# Nanobody edits against a CP4-like integrase

The target is a CP4-like integrase from Halomonas sp. BC04, possibly a single domain of it.

Target sequence: MPPPKKGGMNGGTTTCFPFGALMSHRQTNKLTATAVRNAKSRVRTFRLADGGGLYLEVTPSGGKYWRLKYRFHGKEKRLAIGVYGSKDGDVSLAQARDERDKANKLLAQGSDPSTVK

Starting nanobody, numbered sequentially along the chain: EVQLLESGGGLVQPGGSLRLSCAASGRTISSLDMAWFRQAPGKERELVSEIDRGGNTYYADSVKGRFTISRDNSKNTLYLQMNSLKPEDTAVYYCNALDESSDYGYQYWGQGTLVTVSS

Predicted starting complex, target first:
Amino acid sequence: MPPPKKGGMNGGTTTCFPFGALMSHRQTNKLTATAVRNAKSRVRTFRLADGGGLYLEVTPSGGKYWRLKYRFHGKEKRLAIGVYGSKDGDVSLAQARDERDKANKLLAQGSDPSTVK
Amino acid sequence: EVQLLESGGGLVQPGGSLRLSCAASGRTISSLDMAWFRQAPGKERELVSEIDRGGNTYYADSVKGRFTISRDNSKNTLYLQMNSLKPEDTAVYYCNALDESSDYGYQYWGQGTLVTVSS
């Protein structure tokens, strides 16, 4: 989230935000298509966050899976969105974001995304 | 935001040694899972060695016993000591940092440093 043109708009790496600069930890759309494509496996499964609960899970075997972490009735839950890729049936970054936004809208309405689909 | 800068690559004869360095900024490397990858011409980038936040290390079978990963938290620098180098170790070596904090994760790459092992 870049600083607005004013109120502390800035050169270099600085930020002009009020104390709300902590909102950098709550940004969405953090991943780029390049970062997702170039993500490489490690010894253990790890996760790359896009924000809003969306993350890419990368397994040691090289699989990349979109998942959504959310809370419902005080419990933390995870929704399987799909496999990252460009093949028929695979889920792109843009599609995963659409699914996140749909799920978060359902949550805002009091519905559990996992039961709707 | 983490920035990584590799150095220490070069031309070396078989059996020789090199030490690669990766200077990190933006975050302390003690809070990251650090790794070295390499990519030979025409091949996919492959994991060479890893050191996690707890100090646990991993080495690919092709480098076990010859390469040693380490870090110096006071200099915020990751190292790869490469001994008994072979022509098949020729590659661009990349520093990699994985930031897997509880609700956020990101993988950062350096620009790479070329290692050539040739008689």
């Amino acid at each position: 989230m870049p600083p607005p043109k004013k109120g502390g708009m800035n050169g270099g790496t600085t930020t002009c935000f009020p104390f709300g600069a902590l909102m950098s930890h709550r940004q969405t759309n953090k991943l780029t298509a390049t970062a997702v494509r170039n993500a490489k496996s490690r010894v253990r499964t790890f996760r790359l966050a896009d924000g809003g609960g969306l993350y890419l899970e990368v397994t040691p075997s090289g699989g990349k899976y979109w998942r959504l972490k959310y809370r419902f009735h005080g419990k933390e839950k995870r929704l399987a969105i799909g496999v990252y890729g460009s093949k028929d049936g695979d889920v792109s970054l843009a599609q995963a974001r659409d699914e996140r936004d749909k799920a978060n809208k359902l949550l805002a309405q009091g519905s559990d995304p996992s039961t709707v689909k | 935001e983490v920035q990584l800068l590799e150095s220490g690559g070069g031309l070396v004869q078989p059996g020789g040694s090199l030490r690669l360095s990766c200077a990190a900024s933006g975050r302390t490397i003690s809070s990251l899972d650090m790794a070295w990858f390499r990519q030979a011409p025409g091949k996919e980038r492959e994991l060479v060695s890893e050191i996690d936040r707890g100090g646990n290390t991993y080495y690919a079978d092709s480098v076990k016993g010859r390469f040693t990963i380490s870090r110096d938290n006071s200099k915020n620098t990751l190292y790869l000591q490469m001994n008994s180098l072979k022509p098949e170790d020729t590659a661009v070596y990349y520093c990699n940092a994985l930031d897997e904090s509880s609700d956020y994760g990101y993988q950062y790459w350096g620009q790479g440093t070329l290692v050539t092992v040739s008689s």

All structures and binding outcomes here are computed predictions, not measurements.

## Trial 1: S102A+Y104N

Against the target, S102A+Y104N is predicted to make for a better binder. Both positions lie in the binder's CDR3. S102 only grazes target K69, and A102 makes no lasting contact. Y104 rests against target K30 and A49, whereas the smaller N104 hydrogen-bonds to K30. An amide oxygen suits a lysine, which may explain the gain, though neither edit is tested alone. The pair becomes the running best.

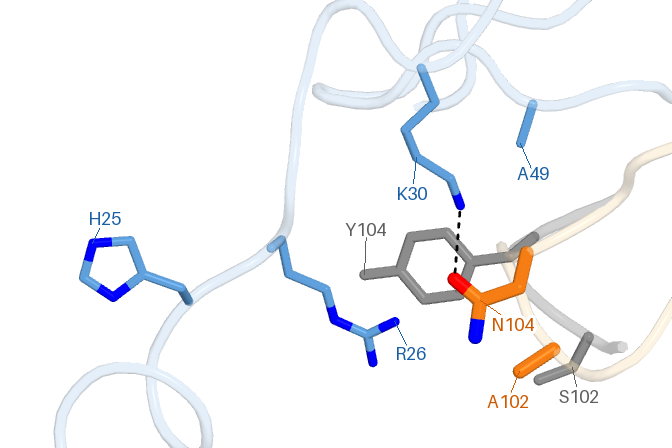
Y104N and S102A with target H25, R26, K30 and A49; old side chains are gray, new ones orange and target residues blue. Here and below, any dashes link polar atoms that lie close in one sampled model; the discussion ignores those that don't recur across predictions.

## Trial 2: M34L+N56R

Should the binder carry M34L+N56R, its affinity is expected to rise. In CDR1, L34 keeps the backbone hydrogen bond that M34 makes to target R42. In CDR2, N56 has no stable contact, and R56 brings a positive charge near target R44, which would normally repel it. The contacts do not explain the gain. Both edits join the running best.

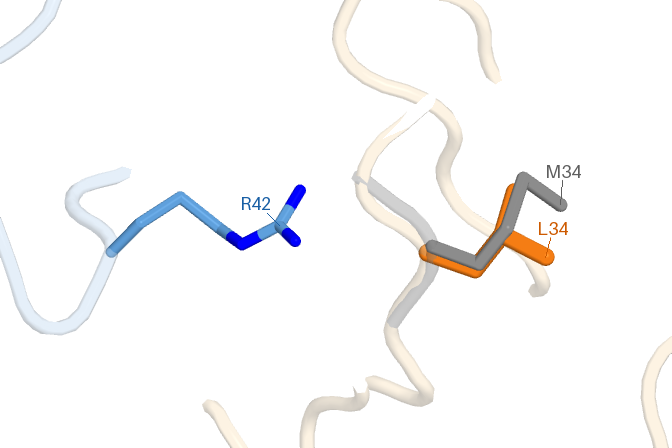
M34L beside target R42.

## Trial 3: E50I+Y106R

The predicted effect of E50I+Y106R on binding is strongly negative, and the variant cannot be placed reliably on the target. E50 in CDR2 lies against target R42 and V43, forming a salt bridge with the former and a hydrogen bond to the backbone of the latter. Isoleucine can make neither bond. In CDR3, arginine replaces a ring that leans on target L31 and adds positive charge to face a basic surface. Either change could be responsible, and both are dropped.

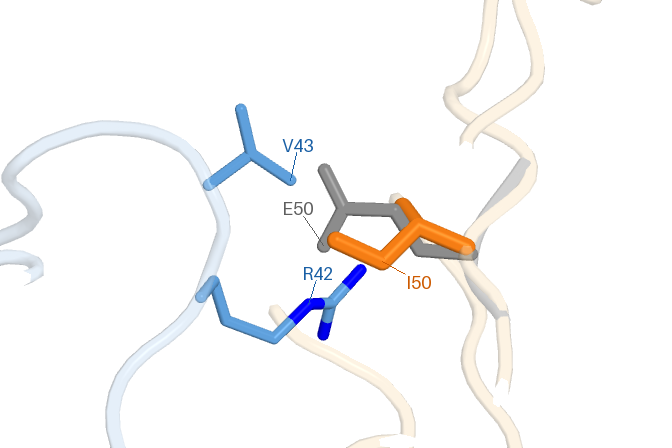
E50I with target R42 and V43, the variant superimposed on the earlier design's pose.

## Trial 4: L34D+Y106E

Against the target, L34D+Y106E makes for a worse binder in the prediction. D34 retains the backbone bond to target R42. E106 gives up the tyrosine's contact with target L31 and merely brushes K30, R47 and L48, while binder N104 loses its hydrogen bond to K30. The added acids gain no salt bridge, so they probably offer little in return for the lost packing. The running best stands.

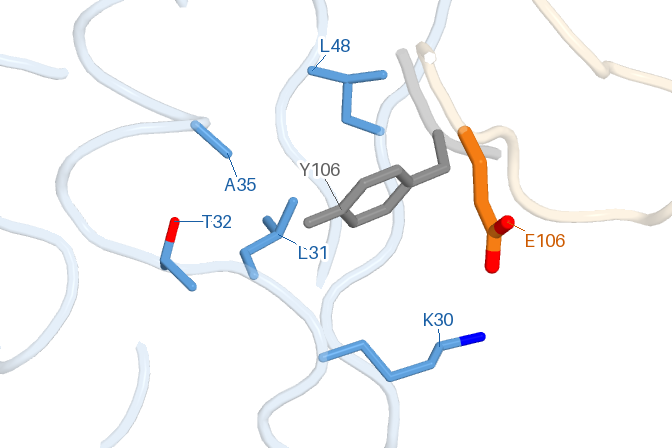
Y106E among target K30, L31, T32, A35 and L48.

## Trial 5: D52F+R56H

With D52F+R56H, the binder's affinity is expected to fall sharply, and no dependable binding arrangement emerges. Neither CDR2 residue has an evident bond to lose: D52 has no persistent target contact, and R56 sits near the like charge of target R44. The contacts leave the result unexplained, although replacing an acid with a bulky ring could disturb the loop or weaken long-range attraction. Neither edit is kept.

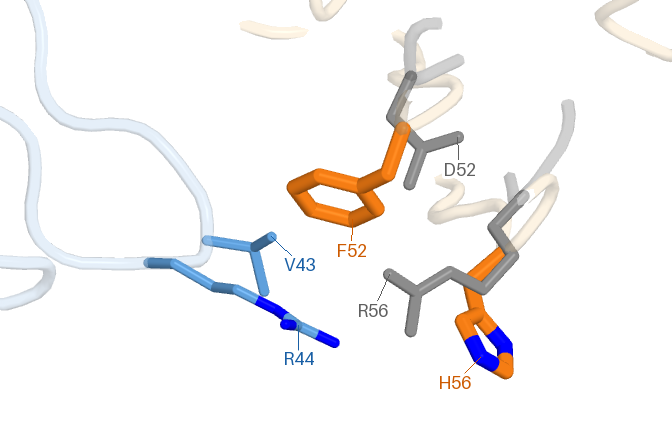
D52F and R56H with target V43 and R44.

## Trial 6: N96G+N104D

The computed effect of N96G+N104D on binding is severely negative, leaving the binder's position uncertain. In the running best, these CDR3 asparagines hydrogen-bond to the target, N96 to R42 and N104 to K30. Aspartate could in principle still pair with a lysine, but glycine has no side chain to offer R42. That makes N96G the likelier cause, without isolating it. The pair is discarded.

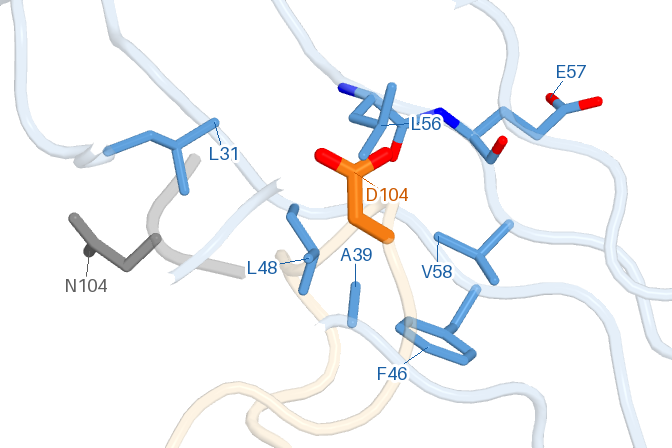
N104D with target L31, A39, F46, L48, L56, E57 and V58, the variant overlaid on the earlier pose.

## Trial 7: D52Y+Q107N

D52Y+Q107N is predicted to make for a much worse binder, with no trustworthy fit to the target. Q107 in CDR3 hydrogen-bonds to the backbone of target K40 and lies against F46. Asparagine has the same amide on a side chain one carbon shorter, so it may fall short of both. However, binder D52 again becomes aromatic, as in trial 5, and that could also account for the loss. The running best is unchanged.

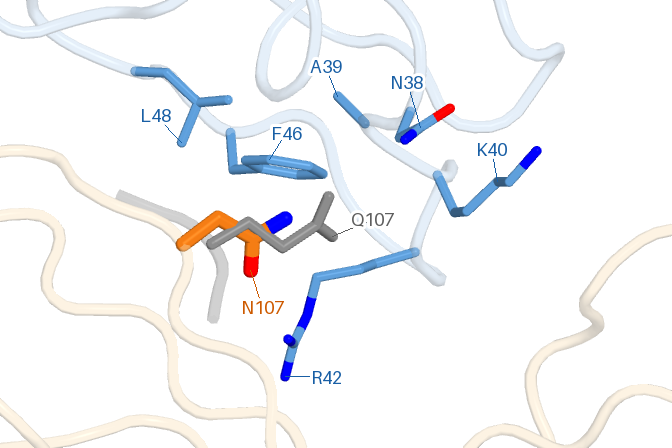
Q107N near target N38, A39, K40, R42, F46 and L48.

## Trial 8: D33Q+L34A

Should the binder carry D33Q+L34A, its predicted affinity drops steeply. In CDR1, Q33 preserves the backbone hydrogen bond from position 33 to target R42, but A34 loses the one L34 makes and is left only just in contact. Binder A35 and F37 also stop packing against R42, while binder L47 starts to. Since a backbone bond needs no particular side chain, the edits plausibly act by reshaping the pocket around this arginine. They are not carried forward.

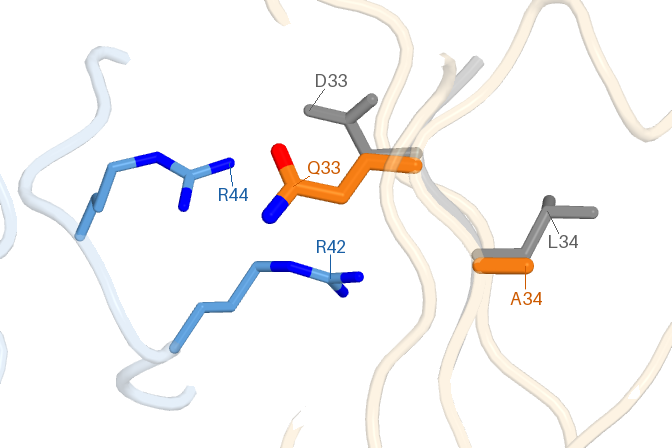
D33Q and L34A beside target R42 and R44.

## Trial 9: D33G+Y58W

The modelled effect of D33G+Y58W on binding is positive. G33 gives up the backbone bond to target R42 and only skims it. In CDR2, W58 covers target V43 as Y58 does, with a larger ring system that may suit the valine better. Binder L47 gains contact with R42, and binder E100 loses its packing against target F46. Credit cannot be divided between the edits, but the bond at position 33 appears dispensable. Both enter the running best.

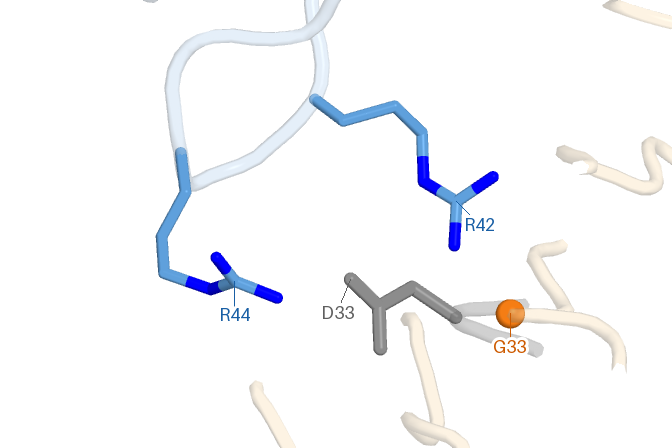
D33G next to target R42 and R44.

## Trial 10: N96S+G105N

Against the target, N96S+G105N makes for a far poorer binder in the model, which finds no convincing placement. Serine may be too short to reproduce the hydrogen bond from binder N96 to target R42. G105 in CDR3 bonds backbone to backbone with target A49, a strand residue, and a side chain could obstruct that close approach. Both edits are set aside.

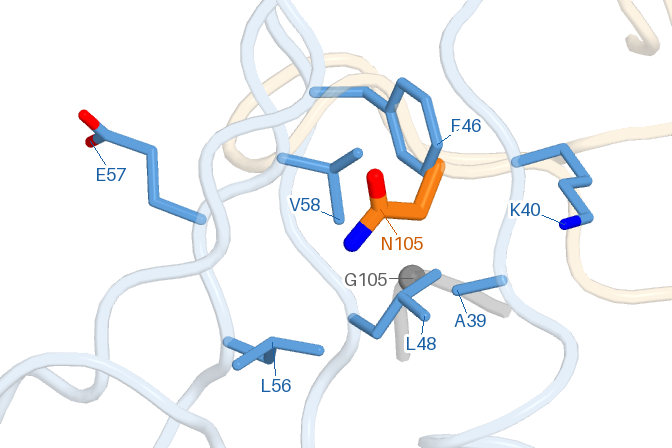
G105N with target A39, K40, F46, L48, L56, E57 and V58, the variant placed on the earlier pose.

## Trial 11: L98I+N104I

If the binder carries L98I+N104I, its affinity is expected to fall a long way. In CDR3, I98 meets target R42 and F46 as L98 does. N104, which in the current running best only grazes target K30 and A49, becomes an isoleucine nestled against R47, A49, Y55 and K69. New salt bridges join binder D52 to target R44 and binder D103 to target R47 and R78, but binder Y106 leaves target L31. The loop seems to rearrange, and the extra contacts evidently do not compensate. The running best stays.

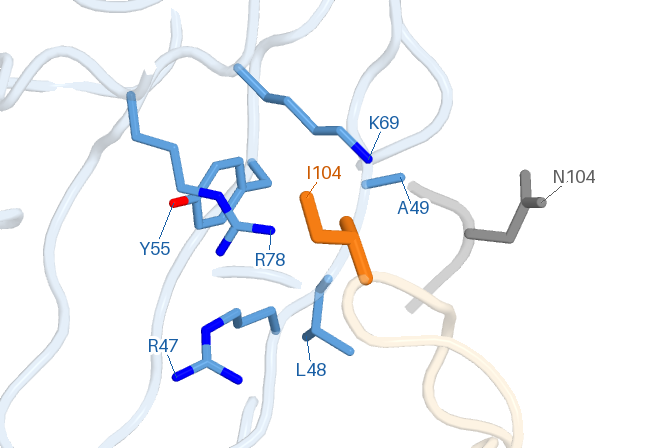
N104I with target R47, L48, A49, Y55, K69 and R78, the old binder overlaid on the new pose.

## Trial 12: E50R+G105S

The predicted effect of E50R+G105S on binding is heavily negative, and the complex has no well-defined arrangement. Binder R50 replaces the acid that pairs with target R42 with a like charge, and cannot accept a hydrogen bond from the V43 backbone. Even a small serine at binder position 105 may crowd the backbone pairing with target A49. Neither edit is retained.

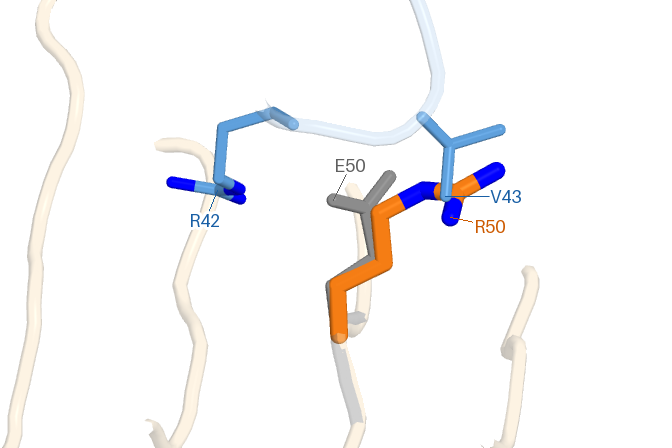
E50R with target R42 and V43, the variant set onto the earlier pose.

## Trial 13: E100D+Q107D

E100D+Q107D is computed to make for a much worse binder. Locally, CDR3 position 100 gains: E100 only brushes target T45 and F46, whereas D100 rests on F46 and forms both a salt bridge with R47 and a hydrogen bond to its backbone. D107, however, trades the glutamine's contacts with target K40 and F46 for packing against L48.

Elsewhere, binder A102 and D103 settle against target Y55 and K69 respectively, while binder L34 loses its bond to target R42 and Y106 comes away from target L31. The lost contacts seem to matter more than the new ones, and the pair is dropped.

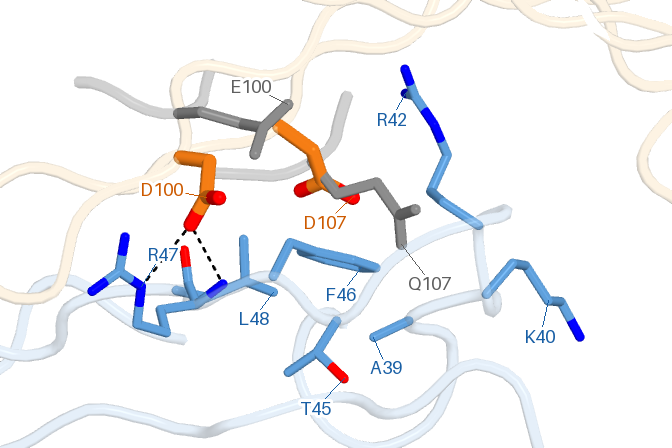
Q107D and E100D among target A39, K40, R42, T45, F46, R47 and L48.

## Trial 14: E50P+Y106F

Should the binder carry E50P+Y106F, a large fall in affinity is predicted. P50 still touches target V43 but loses the hydrogen bond to its backbone and all contact with R42. Proline may also distort the binder's own strand. F106 lacks only the tyrosine hydroxyl, yet it leaves target L31 and sits loosely by K30 and L48. Either loss could contribute, and the running best remains.

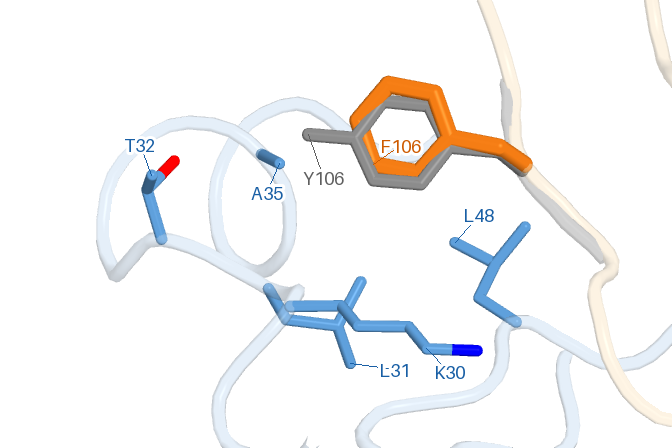
Y106F with target K30, L31, T32, A35 and L48.

## Trial 15: N96G+N104G

The expected effect of N96G+N104G on binding is strongly negative, with no credible docked structure. Binder N104 has only slight contact with target K30 and A49 to lose, while N96 again forfeits its hydrogen bond to target R42. That shared loss is a reasonable suspect here and in trials 6 and 10, although two added glycines could also loosen CDR3. Both edits are discarded.

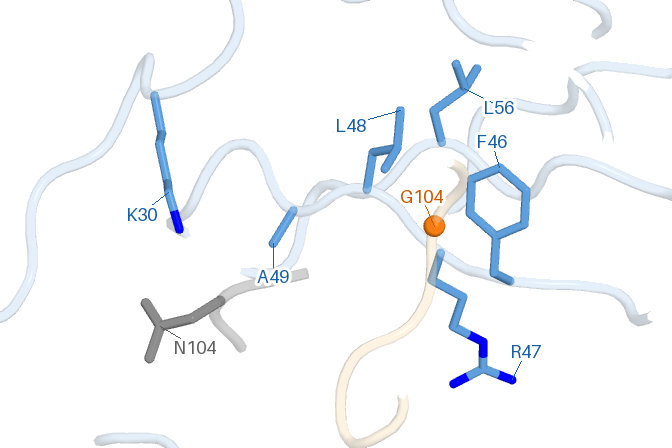
N104G with target K30, F46, R47, L48, A49 and L56, the variant superimposed on the earlier pose.

## Trial 16: E50Q+A102P

Against the target, E50Q+A102P makes for an essentially unchanged binder in the prediction. Q50 loses the salt bridge and packing with target R42 but keeps both its contact with V43 and the hydrogen bond to that residue's backbone. Binder L34 also loses its bond to R42, and P102, like A102, has no lasting contact. Unlike isoleucine, arginine and proline, glutamine keeps glutamate's length and an accepting oxygen, which suggests these matter more than the charge. The running best is kept.

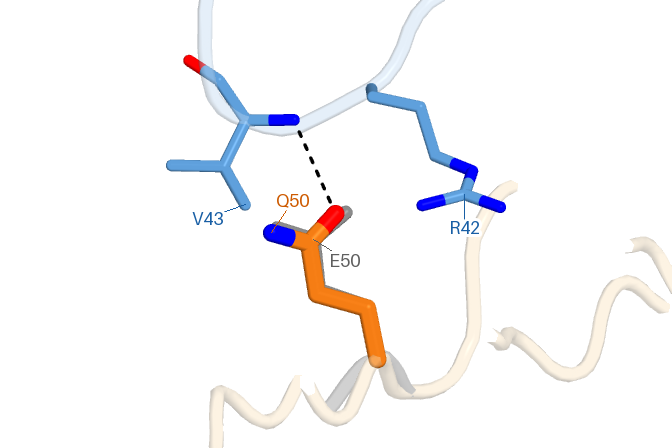
E50Q beside target R42 and V43.

## The overall best design

The best design comes from trial 9 and carries D33G+M34L+N56R+Y58W+S102A+Y104N. It is predicted to bind far better than the start, with a confidently modelled interface.

Final sequence: EVQLLESGGGLVQPGGSLRLSCAASGRTISSLGLAWFRQAPGKERELVSEIDRGGRTWYADSVKGRFTISRDNSKNTLYLQMNSLKPEDTAVYYCNALDESADNGYQYWGQGTLVTVSS

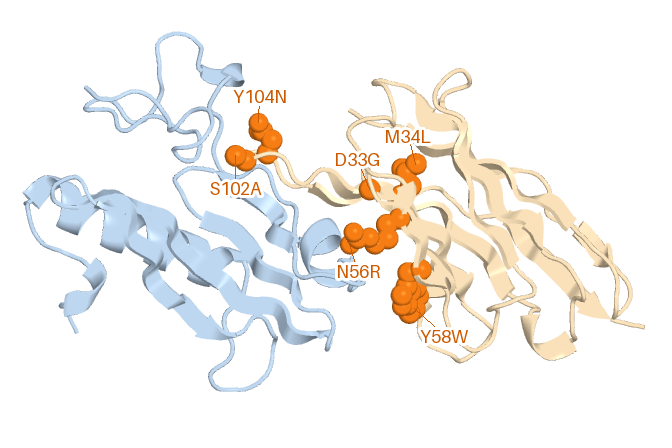
The final complex, with the target pale blue, the binder pale orange and side chains that differ from the start as orange spheres.

## What this target wants

The predictions favor a binder that surrounds target R42. Binder A35, F37, L47 and L98 supply nonpolar packing, while N96 and the L34 backbone supply hydrogen bonds. Position 50 adds a salt bridge when it is glutamate, but glutamine, which still reaches the target V43 backbone, appears about as good. An aromatic at binder position 58, tryptophan in the best design, covers V43.

Along CDR3, the predictions favor glycine at 105 against the target A49 backbone, tyrosine at 106 on target L31, and a full-length glutamine at 107 reaching target K40 and F46. Binder L98 also meets F46, binder F37 and W109 rest on K40, and binder D103 pairs with target K69. Position 102 appears tolerant.

Because every edit comes paired, the warnings are inferences. The predictions disfavor shortening binder N96 or Q107, adding a side chain at 105, replacing Y106, putting alanine or aspartate at 34, placing an aromatic at 52, and making position 50 nonpolar or positive. Although the target surface is basic, they favor preserving these close fits over adding acids or extra salt bridges.